User: The target is bacterial dihydrofolate reductase.

Target sequence: MIRSMIAAMGKNRVIGQNNQMMWHLPLEYKYFKETTMGHCLIMGRKNYEAQGRLLPGRTNIIVTRKKDFEVDGAIIVHSIEEGLEVARGHQETEVFIIGGGEIYRQSLDLVDRIYLTEVDFEQEGDVYFPNFDESLFEKKELMHQGVSEKNKLAWTAYLYKRI

Starting nanobody, numbered sequentially: QVQLVESGGGSVQAGGSLRLSCAASGSTISTYIMGWYRQAPGKQRELVAAIDPEGGTNYADFVKGRFTISRDNAKNTVYLQMNSLKPEDTAVYYCKAAEYGGSSGMTAVAYWGQGTQVTVSS

Here is the predicted structure of the unmutated complex.
Amino acid sequence: MIRSMIAAMGKNRVIGQNNQMMWHLPLEYKYFKETTMGHCLIMGRKNYEAQGRLLPGRTNIIVTRKKDFEVDGAIIVHSIEEGLEVARGHQETEVFIIGGGEIYRQSLDLVDRIYLTEVDFEQEGDVYFPNFDESLFEKKELMHQGVSEKNKLAWTAYLYKRI
Amino acid sequence: QVQLVESGGGSVQAGGSLRLSCAASGSTISTYIMGWYRQAPGKQRELVAAIDPEGGTNYADFVKGRFTISRDNAKNTVYLQMNSLKPEDTAVYYCKAAEYGGSSGMTAVAYWGQGTQVTVSS
């Protein structure tokens, strides 16, 4: 089973500020949806609560310390490792860790792949994607979207494969 | 910069129906995840139903089959059709618009309405 992480960040690694999106990129949302469709997703409880719903067509695995937390149609686990075991039990070929920030930090040493979108954006925030040693990975460009009517910021999706 | 105003609440007998409306202004809702939440006295706010930009729906287990969420992007409005109402459905109902950051996995920015009261008598 391939263990993957998927994230988007600005040039300074910023992800967000005060629970506000720092960008609105409908085509990057479409890329995320198409990349993850049909797979198991591992997410933090706060990330789930911010979305306010389950992601359709994917197996939703929510990581929380709360023992009495339940969501109909989701699988609740208490560690990222437990979430990975659940994904294996589903005959998963590639599981995606989708955040938030604390989940990314805990997962960096566990993953075989990092799907990382770099957005042409550089402002200070309060949530950042963790630094990692890029020399441990091969980097490949998957997609580039320039500035357009619906996408006000250019972005590039990269795939980092652990060597 | 989305403002949300709920309407259509009121009092109804058990087994009756109500249709809630959430009119949005300030931005189009076509790219937002829209949702209905409720809060009964002494309870936490809980999800009732959500609908994504592509029309995918999600319902809380306790309301599945009785309620239908829909959106009309041309009118910038989201609806909750509530059928077969029970006294347990008595709550303030809130509309939510959430931005979803795609690959960011970050907490989405959310906009909330002021709420509309629904009261179901036995």

Model: All structures and binding effects here are computed estimates, with no experimental test behind them.

User: The nanobody's E99, in CDR3, only grazes the target's M21 and W23. What does E99K do?

Model: It outperforms the starting design in silico and becomes the template. K99 rests against target H24, and the pose shifts. Binder Y100 gains a backbone hydrogen bond to H24, while T31 loses its own bond there. The benefit may come from reseating the loop more than from any single contact.

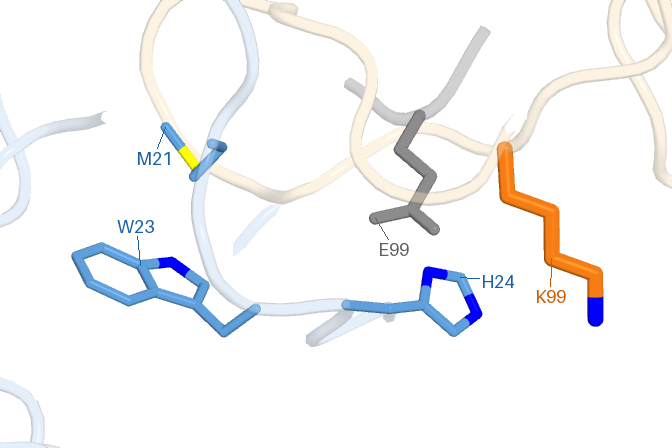
E99K beside target M21, W23 and H24, with the old side chain gray, the new one orange and the target's residues blue. Here and below, any dashes link polar atoms that lie close in one sampled model; the text counts only contacts that most of the models share.

User: Binder Y100 now touches target Y29 and R53, hydrogen-bonding to R53 and, through its backbone, to H24. What about Y100P?

Model: This replacement is predicted to boost binding, so it joins the template. Proline gives up R53 but keeps the H24 bond and Y29 contact. Its ring restricts the backbone, plausibly holding CDR3 in a suitable shape.

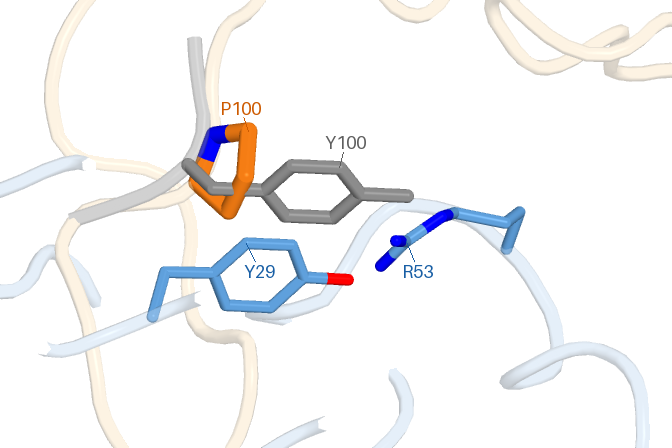
Y100P with target Y29 and R53.

User: Next come A98D, M106R and T107V together in CDR3. A98 has no lasting contact, and M106 lies against target M21 and A50. T107 touches target Q51 and hydrogen-bonds to the M21 and A50 backbones.

Model: The variant outperforms the template by a wide margin in silico, and all three replacements carry forward. R106 hydrogen-bonds to the target's I15 backbone and lies along M21, N47 and A50. V107 keeps the backbone pairing, D98 brushes target G52, and binder T31 regains its H24 bond. Arginine's long chain and polar tip may suit this partly greasy site, but no replacement can be credited alone.

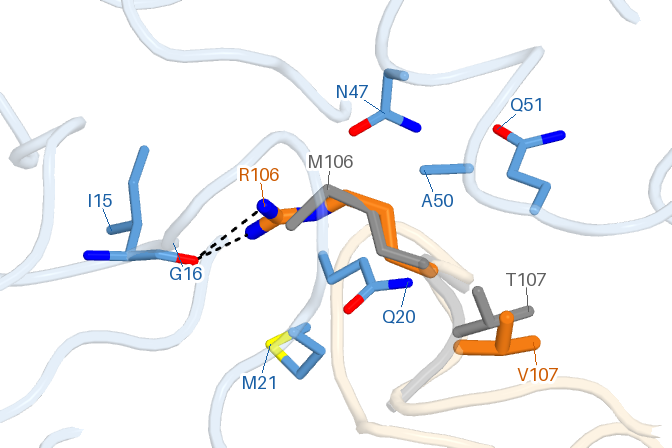
M106R and T107V among target I15, M21, N47, A50 and Q51.

User: Binder P100 sits against target H24 and Y29, with its backbone bonded to H24. How does P100L fare?

Model: Predicted binding diminishes sharply. Leucine keeps those contacts and adds target L25 and P26. However, binder G101 loses its backbone pairing with L25, and binder Y37 and K96 lose their bonds to target G52. Proline's hold on the loop probably matters more than extra hydrophobic contact.

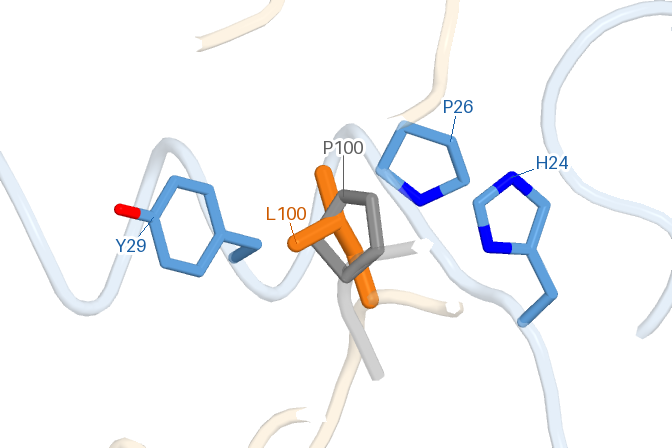
P100L with target H24, P26 and Y29.

User: Binder S104 makes a backbone hydrogen bond to target N47. What happens with S104Y?

Model: It underperforms badly in silico. The ring reaches target F32, N47, Q51 and I98, but the N47 bond disappears, as do binder R106's bond to I15 and V107's to target A50. Tyrosine may displace the surrounding loop, though bulk need not be the only issue.

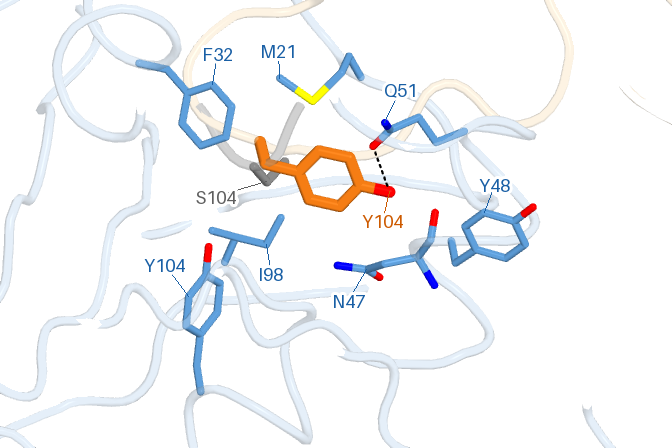
S104Y amid target F32, N47, Q51 and I98.

User: Suppose K99E, P100Y and R106M restore those starting residues. In the template, K99 touches target H24, P100 meets H24 and Y29, and R106 bonds to I15 beside M21, N47 and A50.

Model: Together they are predicted to diminish binding greatly. The pose moves: E99 hydrogen-bonds to H24, Y100 lies against target Y29, F32, Q51 and L55, and M106 settles around M21. The bonds from binder G101 to L25 and K96 to target G52 are lost. Since glutamate also reaches H24, that contact alone seems not to explain lysine's advantage.

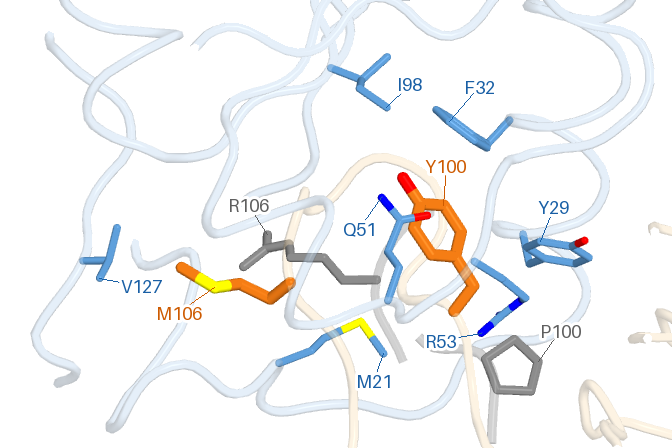
R106M and P100Y with target M21, Y29, F32, Q51 and V127.

User: Binder G101 pairs backbone to backbone with target L25. What is the effect of G101Y?

Model: The variant falls far below the template in silico, and no reliable binding arrangement emerges. Such a close backbone approach may leave no room for a ring, or may need a conformation that glycine adopts most easily.

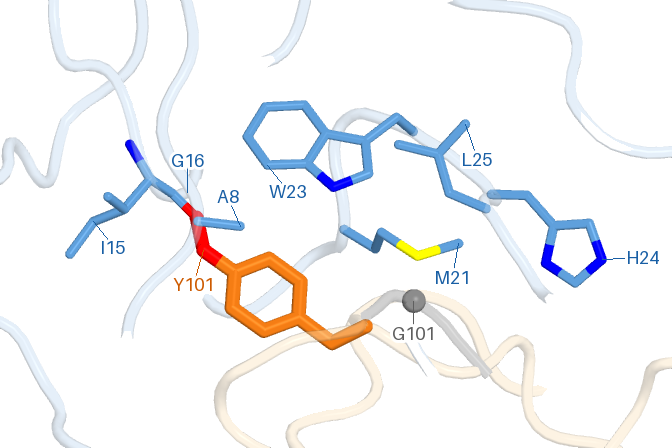
G101Y with target M21, W23, H24 and L25.

User: A108, in CDR3, only skims target Q20, M21 and W23. And A108V?

Model: Predicted binding is essentially unchanged, and the template keeps alanine. Valine touches target H24, suggesting that this position has room for a little more bulk but gains little from it.

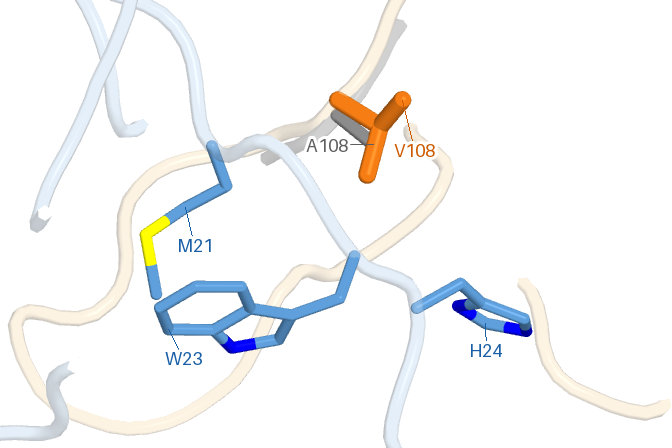
A108V near target M21, W23 and H24.

User: Back to binder S104 and its backbone bond to target N47: what does S104A do?

Model: It is predicted to diminish binding severely. The N47 bond survives, and binder S103 merely loses touch with target A8, so the contacts do not explain a drop this large. With both alanine and tyrosine faring poorly, serine's combination of small size and a hydroxyl may matter.

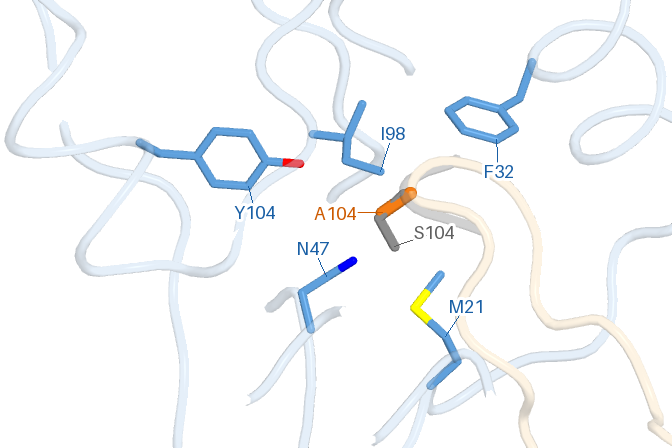
S104A with target M21, F32, N47 and I98.

User: Consider T31S, K99R and G105Y together. T31, in CDR1, bonds to target H24 and touches P26. K99 leans on H24, and G105 lightly contacts target Y29, F32, Q51 and L55.

Model: In silico, this combination underperforms heavily. S31 keeps threonine's contacts, R99 touches target M21 and H24, and Y105 meets target I15 and G100 in a shifted pose. Binder P100 and G101 lose their backbone bonds to H24 and L25. Putting a ring in place of glycine could force the rearrangement, but the three effects cannot be separated.

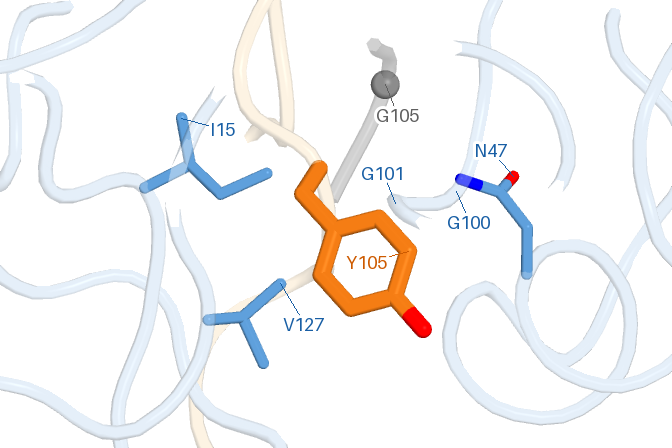
G105Y with target I15, N47 and G100, the old binder laid onto the new pose.

User: What about D52M, S104N and R106V? D52, in CDR2, forms a salt bridge with target K33. S104 bonds to target N47, and R106 to I15 while touching M21, N47 and A50.

Model: The variant underperforms drastically in silico, with no dependable pose from which to read contacts. Methionine cannot form the salt bridge, asparagine is bulkier than serine, and valine lacks arginine's reach. Any of these might contribute.

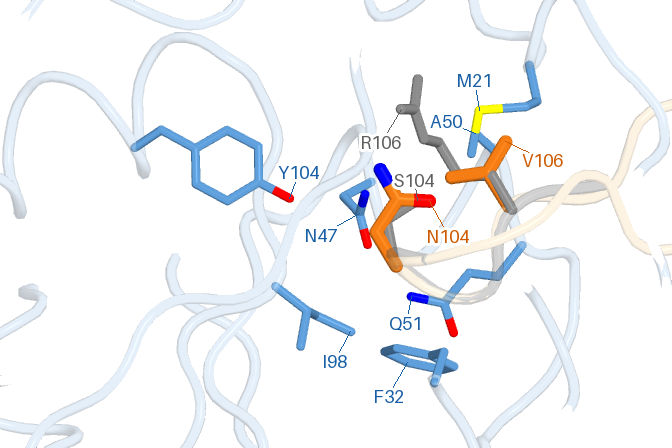
R106V and S104N with target M21, F32, N47, A50 and Q51.

User: Binder G105 has only those faint contacts with target Y29, F32, Q51 and L55. How does G105R do?

Model: A steep fall in binding is predicted. Arginine finds no stable partner, the pose shifts, and neighboring R106 leaves target M21 and N47. The pose also moved in the variant containing Y105, so glycine may be needed for its compactness or flexibility.

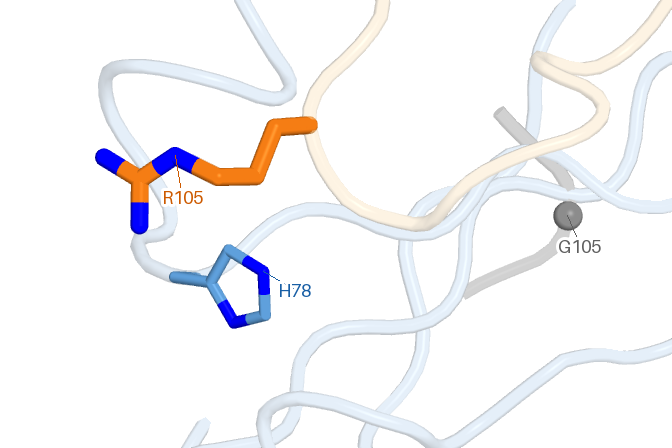
G105R with target H78, the old binder laid onto the new pose.

User: The nanobody's A50, in CDR2, just brushes target R53. What comes of A50Q?

Model: It underperforms the template in silico. Glutamine makes only glancing contact with target R53 and P56, while binder Y37 loses its bond to target G52 and S103 its contact with A8. The longer side chain may nudge the partners out of alignment.

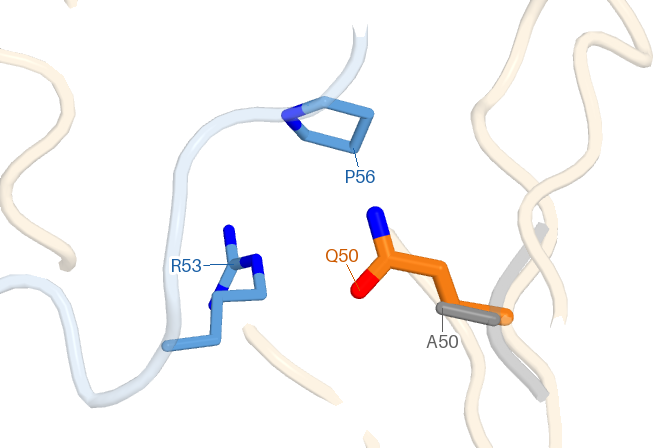
A50Q near target R53 and P56.

User: Binder D52 is salt-bridged to target K33. What does D52R do?

Model: It is predicted to diminish binding dramatically, and the complex has no trustworthy arrangement. A large positive side chain facing lysine would likely turn attraction into repulsion. The variant containing M52 also lacked a dependable pose, consistent with a need for the acid.

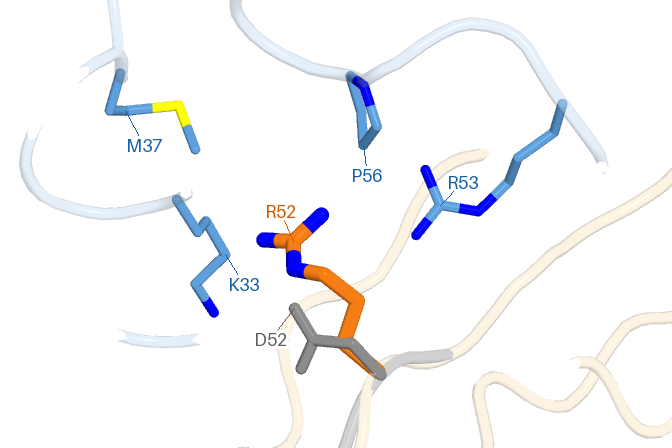
D52R with target K33, M37, R53 and P56, the variant laid onto the template's pose.

User: Binder T31 hydrogen-bonds to target H24 and rests on P26. And T31V?

Model: Predicted binding diminishes. Valine keeps the P26 contact but loses the H24 bond. Since it is close to threonine in shape, the missing hydroxyl is the likely cause.

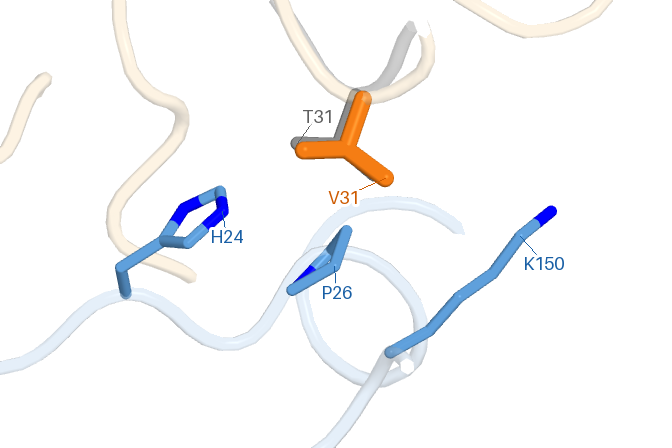
T31V with target H24, P26 and K150.

User: Take I33N, D98A and R106M together. I33, in CDR1, touches target Y29, and D98 grazes target G52. R106 bonds to I15 and contacts target M21, N47 and A50.

Model: This variant substantially underperforms in silico. In an altered pose, N33 meets target R53, A98 has no lasting partner, and M106 lies by N19, Q20 and M21 without the I15 bond. Binder T31 also loses H24 and P26. Both variants that restore M106 fare poorly, which hints at arginine's value, though neither isolates it.

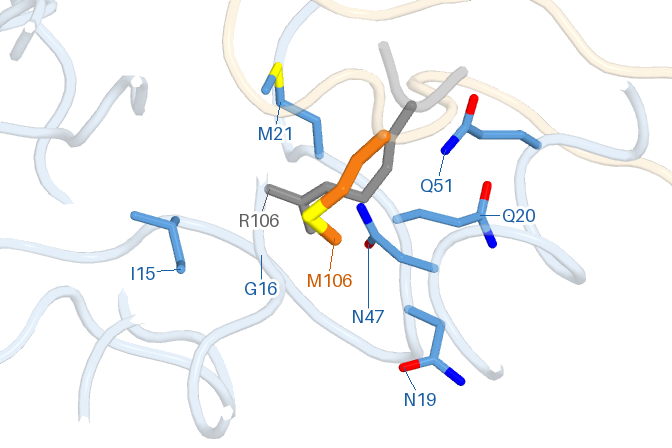
R106M with target I15, N19, Q20, M21 and N47.

User: Which design comes out best, and what does this target want from a binder?

Model: The best is the template carrying A98D, E99K, Y100P, M106R and T107V. It far outperforms the starting design in silico, with a confidently modeled interface.

Final sequence: QVQLVESGGGSVQAGGSLRLSCAASGSTISTYIMGWYRQAPGKQRELVAAIDPEGGTNYADFVKGRFTISRDNAKNTVYLQMNSLKPEDTAVYYCKADKPGGSSGRVAVAYWGQGTQVTVSS

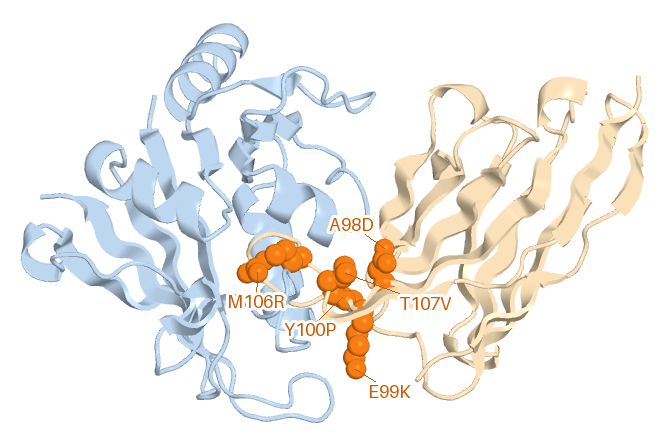
The whole final complex, with the target pale blue, the binder pale orange and side chains that differ from the start as orange spheres.

The predictions favor a CDR3 whose shape lets its backbone hydrogen-bond to the target: P100 to H24, G101 to L25, S104 to N47, and V107 to M21 and A50. They prefer lysine at binder position 99, rigid proline at 100, glycine at 101 and 105, and serine at 104. Binder S103 fits against target A7, A8 and F32 and bonds to E28. R106 offers a long chain with a donor for the target's I15 backbone, although it, D98 and V107 are favored only as a group.

Around that loop, the predictions favor a hydroxyl at binder 31 for target H24, an acid at 52 for target K33, and small alanine at 50. Binder E54 also pairs with K33, while Y37 and K96 bond to the target's G52 backbone. They disfavor bulk at binder 101, 104 or 105, loss of the hydroxyl at 31 or 104, a positive charge at 52, and extra side-chain contact gained at the expense of the loop's backbone bonds.